# Tuning an antibody against thioredoxin

The target is thioredoxin from Mesangiospermae.

Target sequence: MLVEVRMMGVLVSSPTTLVGQDLSMVVDFTASWCPPCRLIAPFLAELAKKLPQVIFVKVDVDELKQVASDWAIEAMPTFKFLREGKIIDTVVGAKKEELEATIAKHVSTA

Starting antibody Fv, numbered sequentially along each chain: VH: EVQLVESGGGLVQPGGSLRLSCAASGYTFRIYSIHWVRQAPGKGLEWIGGILIFINMKIFSPKFKGRFTISADTSKNTAYLQMNSLRAEDTAVYYCARARRFDYLDYWGQGTLVTVSS VL: DIQMTQSPSSLSASVGDRVTITCRASSSVSDLYVHWYQQKPGKAPKLLIYSASNLESGVPSRFSGSRSGTDFTLTISSLQPEDFATYYCQQTRSGGTFGQGTKVEIK

Computed backbone of the complex, before any changes:
Amino acid sequence: MLVEVRMMGVLVSSPTTLVGQDLSMVVDFTASWCPPCRLIAPFLAELAKKLPQVIFVKVDVDELKQVASDWAIEAMPTFKFLREGKIIDTVVGAKKEELEATIAKHVSTA
Amino acid sequence: EVQLVESGGGLVQPGGSLRLSCAASGYTFRIYSIHWVRQAPGKGLEWIGGILIFINMKIFSPKFKGRFTISADTSKNTAYLQMNSLRAEDTAVYYCARARRFDYLDYWGQGTLVTVSS
Amino acid sequence: DIQMTQSPSSLSASVGDRVTITCRASSSVSDLYVHWYQQKPGKAPKLLIYSASNLESGVPSRFSGSRSGTDFTLTISSLQPEDFATYYCQQTRSGGTFGQGTKVEIK
């Protein structure tokens, strides 16, 4: 499931879709001007359909500069993997195979 | 029914620290953000900051970044405001509020008074 | 951050009067991110209008909101005794900045 974060909080179209406290999350730090980000976007959309137990969160680094700085984001796209609000892994760049492998690593430990 | 209840206010000396709590009920805690807003006696509303709980994402008014921190405990459905290096001008009623889409604050607690005085 | 300059700081009006309160944003901000709150003495603020023009559930239809350029307006079409309160606008596009408030007193 894909969720987009905006200033001060979350743009959630359906809050009831964020159920469960053990959900694995993938935070995509992205920018509209970023060609690799646009290239991987269709792949992420397909992953979100295939993996309903994984929440894909989109953070635009230009909209949320304070957050990007606080999370030490230096390149786009950067994927932070979270469990219960804690960062447990990172993938830098539009690396489809590495992203899938990292998701499989963390989702299968449920 | 959605409820937010602040607690932990009281009298503290300048330079001291205080932690406020915001106990939430009646909704799924982790999928909404919680924001802290304060109001000095006879003054207007001032946004302090907020936390998007499910990814532990925080944002602060530049005025408070560094002195105040926000956290949440999903096992207790509670958000916290840790205030450090308190000054007399921090005397205020402190509210927690839940944000909806586009960050409008649809539910507010009753507020808790913090008095910073020697 | 975007500043919200609210005017007037206070006003007095009679029951039945049309009351208009304005917030001016220091730079362009989408309607989506401007909201209005009512606060009665000794009480927490209450959401009136979200995203410039949408009435929150339970808010009387005499309240309305609109935008012209960078000016956002709250209107009370026929002031009632229970509308004695302080009103705040808020922008949430860049930080969560509130206007300074408008105290409405009934003559």

Every structure here, and every gain, loss or tie in binding, is a computed estimate and not a measurement.

## 1. Heavy-chain D103F

Problem: Is heavy-chain D103F predicted to be affinity-enhancing, affinity-reducing or neutral?

Solution: Affinity-reducing, by prediction. In the starting design, our first incumbent, heavy-chain Asp103 in CDR-H3 hydrogen-bonds to the backbone of target Gly9. A phenyl ring cannot make that bond, and in this setting perhaps nothing compensates. The variant has no reliable modelled pose and is set aside.

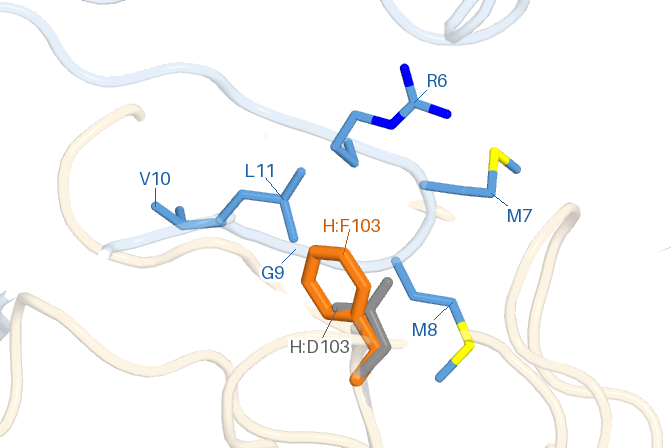
Heavy-chain D103F is laid onto the earlier pose near target Arg6 to Leu11, with the old side chain gray, the new one orange and target residues blue. The close-ups each come from a single predicted structure, whose polar contacts are dashed; the text follows the consensus of the predictions, so the two can differ.

## 2. Heavy-chain K58P, A99M and D103F

Problem: Do heavy-chain K58P, A99M and D103F together improve or worsen predicted binding?

Solution: They worsen it. In the incumbent, heavy-chain Lys58 only grazes target Gln66, Val67 and Asp70, while heavy-chain Ala99 has no lasting contact. With no trustworthy pose, we can say only that the added mutations do not rescue D103F.

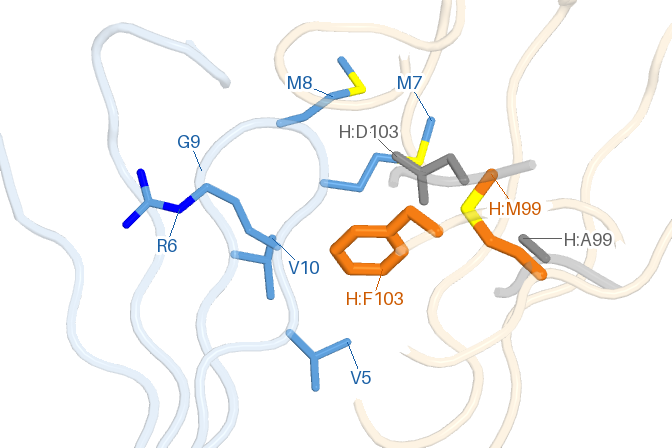
Heavy-chain D103F and A99M are shown with target Val5 to Val10.

## 3. Heavy-chain M57S and K58P

Problem: True or false: the variant with heavy-chain M57S and K58P is predicted to bind about as well as the incumbent.

Solution: False; it is expected to bind worse. Heavy-chain Met57 in CDR-H2 rests against Val67 and Trp71 on a target helix. Serine shortens that side chain while proline restricts the backbone next door. The variant's placement is uncertain, and neither mutation can be blamed alone.

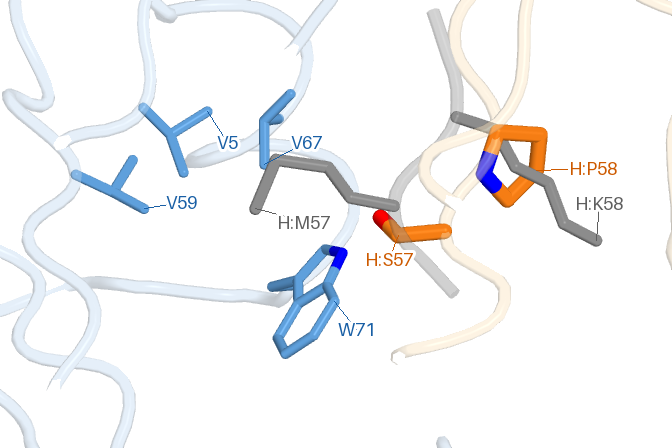
Heavy-chain M57S and K58P are overlaid on the earlier pose with target Val5, Val59, Val67 and Trp71.

## 4. Heavy-chain I59P

Problem: Would dropping heavy-chain I59P from the panel mean missing a better predicted binder?

Solution: No, drop it; predicted binding declines. Heavy-chain Ile59 only brushes target Met7, Met8 and Gln66, so its contacts hardly explain why no dependable pose emerges. Proline lacks a backbone NH and may distort this end of CDR-H2.

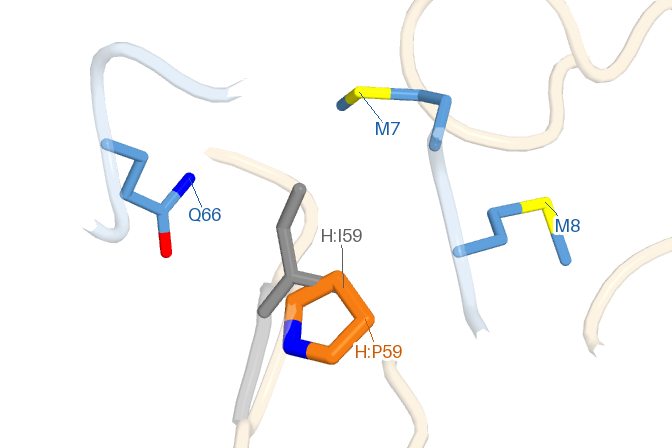
Heavy-chain I59P is placed on the earlier pose beside target Met7, Met8 and Gln66.

## 5. Heavy-chain A99M and light-chain S30D

Problem: How is predicted binding affected by heavy-chain A99M with light-chain S30D?

Solution: Positively. Where alanine made no steady contact, heavy-chain Met99 reaches target Met8 and Gly9. A long, flexible, nonpolar side chain plausibly suits this methionine-rich loop. Light-chain position 30 has no stable contact as either serine or aspartate, though the pairing prevents us from crediting Met99 alone. Both mutations enter the new incumbent.

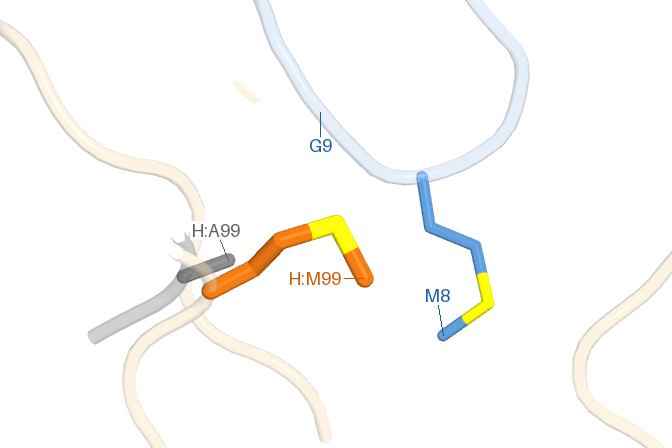
Heavy-chain A99M is shown with target Met8 and Gly9.

## 6. Heavy-chain M57S

Problem: Judging by predicted binding, should heavy-chain M57S be avoided?

Solution: No, it boosts predicted binding greatly. In this incumbent, heavy-chain Met57 lies against target Val59 and Val67. Serine keeps the Val67 contact and adds a hydrogen bond to target Trp71.

The pose also shifts. Heavy-chain Ile31 now packs against target Val10 and forms a backbone-to-backbone hydrogen bond with it, and heavy-chain Ser33 bonds to the backbone of target Met7. In exchange, heavy-chain Arg30 loses its bond to target Gly20, and heavy-chain His35 and Leu52 leave target Met8 and Val5, respectively. The smaller side chain may let the antibody settle differently. Variant 3 carried this mutation with a partner and on another background, so context evidently matters. M57S is carried forward.

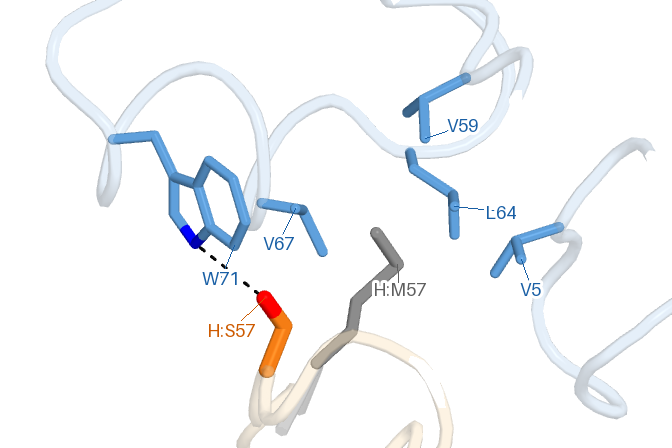
Heavy-chain M57S is shown with target Val5, Val59, Leu64, Val67 and Trp71.

## 7. Heavy-chain L52E, F54L and I55V

Problem: Classify heavy-chain L52E, F54L and I55V together as enhancing, reducing or neutral for predicted affinity.

Solution: Strongly reducing, with no credible pose. These CDR-H2 residues cover a hydrophobic surface. Heavy-chain Leu52 meets target Met7 and Leu64; heavy-chain Phe54 meets target Val3, Val10, Leu18, Met25, Ile55 and Val57; and heavy-chain Ile55 meets target Val5 and Trp71. Adding a charge and shrinking two side chains probably spoils this fit, although their shares are unknown.

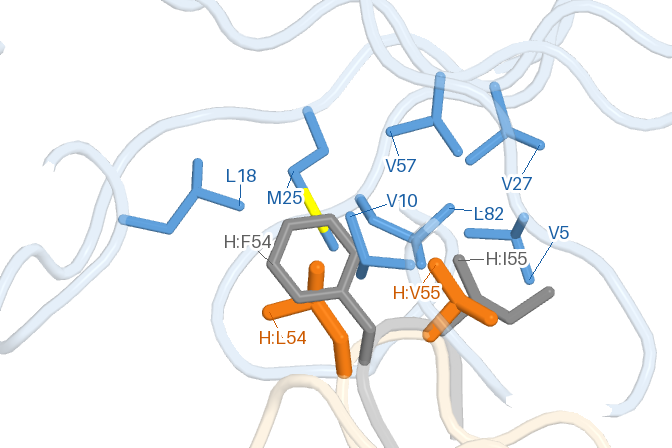
Heavy-chain F54L and I55V are overlaid on the earlier pose among target Val5, Val10, Leu18, Met25 and Val57.

## 8. Heavy-chain D103F with Ser57 and Met99 present

Problem: Does heavy-chain D103F improve or worsen predicted binding on the current incumbent?

Solution: It worsens it sharply. Heavy-chain Asp103 now packs against target Met7 and hydrogen-bonds to the backbone of target Met8. The variant cannot be placed with confidence. As before, the ring gives up a polar anchor and may not fit its present surroundings.

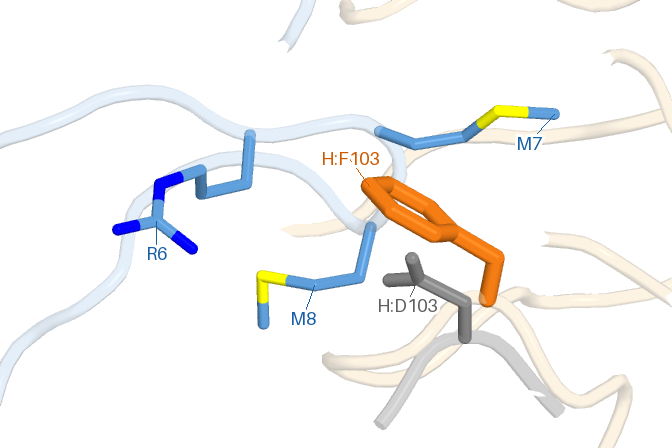
Heavy-chain D103F is laid onto the earlier pose near target Arg6, Met7 and Met8.

## 9. Heavy-chain I31L, F54Y and R100P

Problem: True or false: heavy-chain I31L, F54Y and R100P together leave predicted binding about equal.

Solution: False; the variant is expected to bind far worse, and its pose is unresolved. Heavy-chain Ile31 in CDR-H1 fits against target Val10, Pro15 and Leu18, and leucine branches differently. Tyrosine brings a hydroxyl to the greasy site of heavy-chain Phe54. Heavy-chain Arg100 merely skims target Met8, but proline could reshape CDR-H3. Any of these might be responsible.

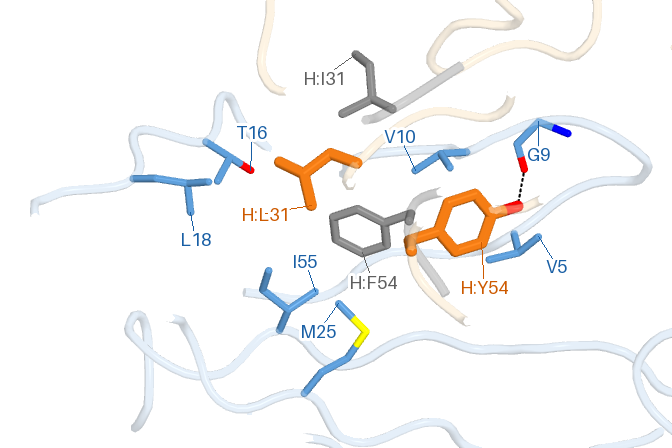
Heavy-chain F54Y and I31L are shown with target Val5, Val10, Leu18, Met25 and Ile55.

## 10. Heavy-chain S57L, M99I and R101M

Problem: If we drop the variant with heavy-chain S57L, M99I and R101M, do we miss a better predicted binder?

Solution: No; predicted binding falls steeply, and no convincing pose appears. Leucine cannot reproduce the hydrogen bond from heavy-chain Ser57 to target Trp71. Isoleucine has less reach than heavy-chain Met99, which touches target Met7 and Met8. Methionine removes the charge of heavy-chain Arg101, which leans on target Leu11. Simply being hydrophobic seems insufficient, though the effects cannot be separated.

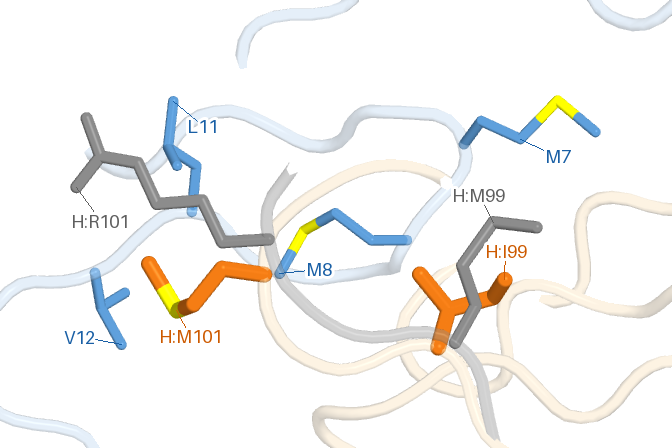
Heavy-chain R101M and M99I are placed on the earlier pose with target Met7, Met8, Leu11 and Val12.

## 11. Heavy-chain K58P, R100G and D103F

Problem: How is predicted binding affected by heavy-chain K58P, R100G and D103F?

Solution: Positively. Heavy-chain Phe103 trades the aspartate's hydrogen bond for packing across target Arg6, Met7 and Met8. Heavy-chain Pro58 and Gly100 stay as peripheral as the residues they replace.

Elsewhere, heavy-chain Leu52 regains target Val5, heavy-chain Lys65 hydrogen-bonds to target Gln66, and light-chain Tyr33 bonds to target Arg6. Heavy-chain Thr28, Trp47 and Arg101 lose their packing on target Val19, Met7 and Leu11, respectively.

D103F alone lowers predicted binding on this same background, so its companions matter. Glycine may give CDR-H3 the freedom to seat the ring, but no variant isolates that effect. All three mutations join the incumbent.

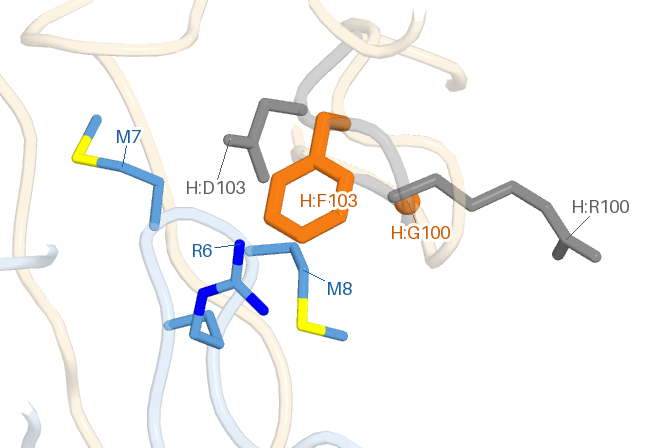
Heavy-chain D103F and R100G are shown with target Arg6, Met7 and Met8.

## 12. Heavy-chain F54P

Problem: On the predictions, should heavy-chain F54P be avoided?

Solution: Yes, predicted binding drops greatly. Heavy-chain Phe54 spans target Val10, Leu18, Met25, Ile55 and Val57, whereas proline reaches only Val10. Heavy-chain Ile31 and Ser57 also lose packing on target Val10 and Trp71, respectively, and heavy-chain Lys65 loses its bond to target Gln66. The aromatic ring appears both to fill this site and to steady the wider interface.

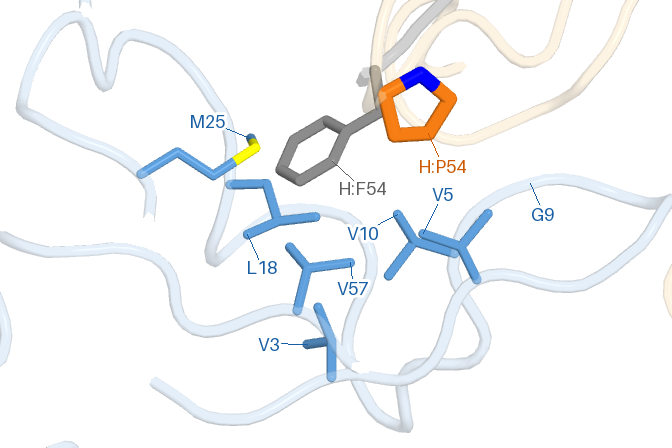
Heavy-chain F54P is shown with target Val10, Leu18, Met25 and Val57.

## 13. Heavy-chain I55F

Problem: Is heavy-chain I55F predicted to enhance affinity, reduce it or leave it unchanged?

Solution: It is predicted to reduce it greatly. Heavy-chain Ile55 sits against target Val5, on a strand, and target Trp71, on a helix. Phenylalanine is also nonpolar, so size or shape is the likelier trouble, but there is no reliable pose to confirm it.

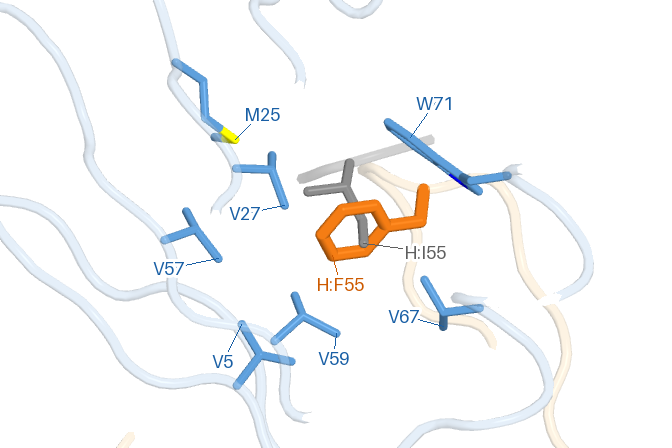
Heavy-chain I55F is shown with target Val5, Met25, Val57, Val67 and Trp71.

## 14. Heavy-chain T28S and N56L

Problem: Do heavy-chain T28S and N56L improve or worsen predicted binding?

Solution: Neither; the pair looks neutral. Heavy-chain Thr28 and Asn56 only graze target Pro15 and Gly85, respectively, and their replacements make no steady contact. Little seems to be at stake at these edge positions, and the incumbent stays.

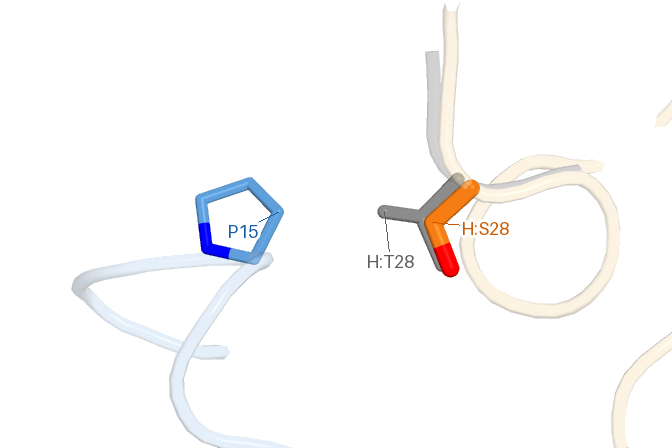
Heavy-chain T28S is shown with target Pro15.

## 15. Heavy-chain S57M, R101N and F103Q

Problem: True or false: the variant with heavy-chain S57M, R101N and F103Q roughly matches the incumbent in predicted binding.

Solution: False; it is expected to bind much worse, with no settled pose. Methionine undoes the serine mutation of variant 6, removing the hydroxyl beside target Trp71. Glutamine replaces the ring lying across target Arg6, Met7 and Met8. Heavy-chain Arg101 has only slight contact with target Met8, making the other two mutations likelier, though unproven, causes.

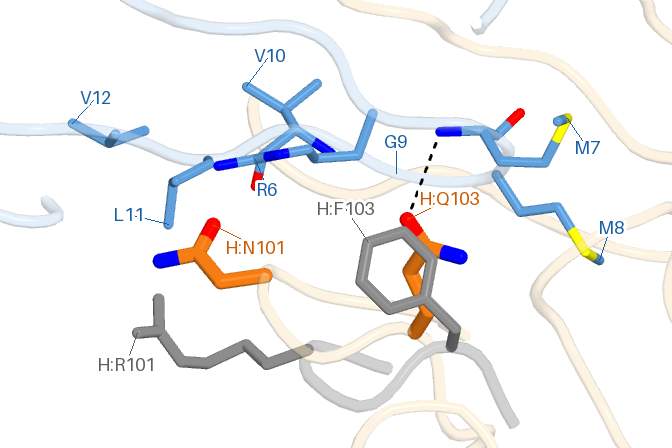
Heavy-chain F103Q and R101N are shown with target Arg6 to Val12.

## 16. Heavy-chain T28A and S57P

Problem: Would leaving out the variant with heavy-chain T28A and S57P cost us a better predicted binder?

Solution: No; predicted binding declines severely, and the pose is uncertain. Heavy-chain Thr28 has little contact with target Pro15, whereas heavy-chain Ser57 packs against target Val67 and Trp71 and hydrogen-bonds to the latter. Proline removes the hydroxyl and constrains the loop, so it is the stronger suspect, though it is not tested alone.

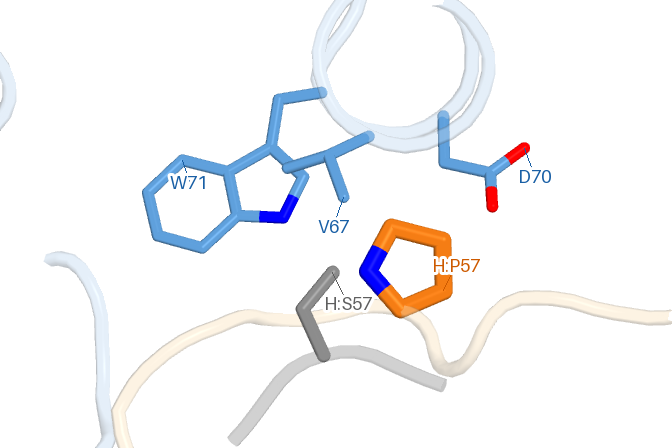
Heavy-chain S57P is overlaid on the earlier pose with target Val67, Asp70 and Trp71.

## The final design and what the target favors

Variant 11 is the best overall, carrying heavy-chain M57S, K58P, A99M, R100G and D103F with light-chain S30D. It has a confidently modelled interface and is predicted to bind far better than the start.

Final sequence: VH: EVQLVESGGGLVQPGGSLRLSCAASGYTFRIYSIHWVRQAPGKGLEWIGGILIFINSPIFSPKFKGRFTISADTSKNTAYLQMNSLRAEDTAVYYCARMGRFFYLDYWGQGTLVTVSS VL: DIQMTQSPSSLSASVGDRVTITCRASSSVDDLYVHWYQQKPGKAPKLLIYSASNLESGVPSRFSGSRSGTDFTLTISSLQPEDFATYYCQQTRSGGTFGQGTKVEIK

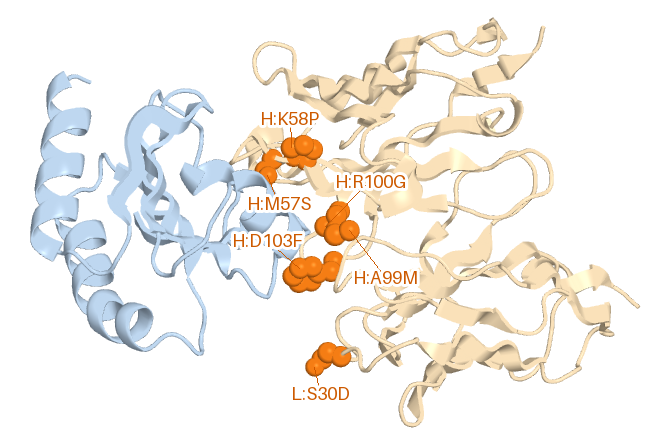
The final complex shows the target in pale blue, the binder in pale orange and side chains that differ from the start as orange spheres.

The predictions favor a closely fitted hydrophobic CDR-H2: heavy-chain Phe54 in the site around target Leu18 and Met25, with aliphatic heavy-chain Leu52 and Ile55 against target Val5. At heavy-chain position 57 they favor a small hydrogen-bonding serine beside target Trp71.

Along the target loop from Arg6 to Val10, they favor backbone hydrogen bonds from heavy-chain Ile31 and Ser33, plus nonpolar packing from heavy-chain Met99 and Phe103. That ring is favored only in the company of heavy-chain Pro58 and Gly100. Polar contacts complete the modelled interface: heavy-chain Lys65 with target Gln66 and Asp70, light-chain Tyr33 with target Arg6, and light-chain Arg93 with target Glu63.

The predictions argue against proline at heavy-chain positions 54 and 59 and phenylalanine at 55. Less directly, from combined mutations, they also discourage a charge at heavy-chain position 52 and replacing heavy-chain Ser57 with a nonpolar residue.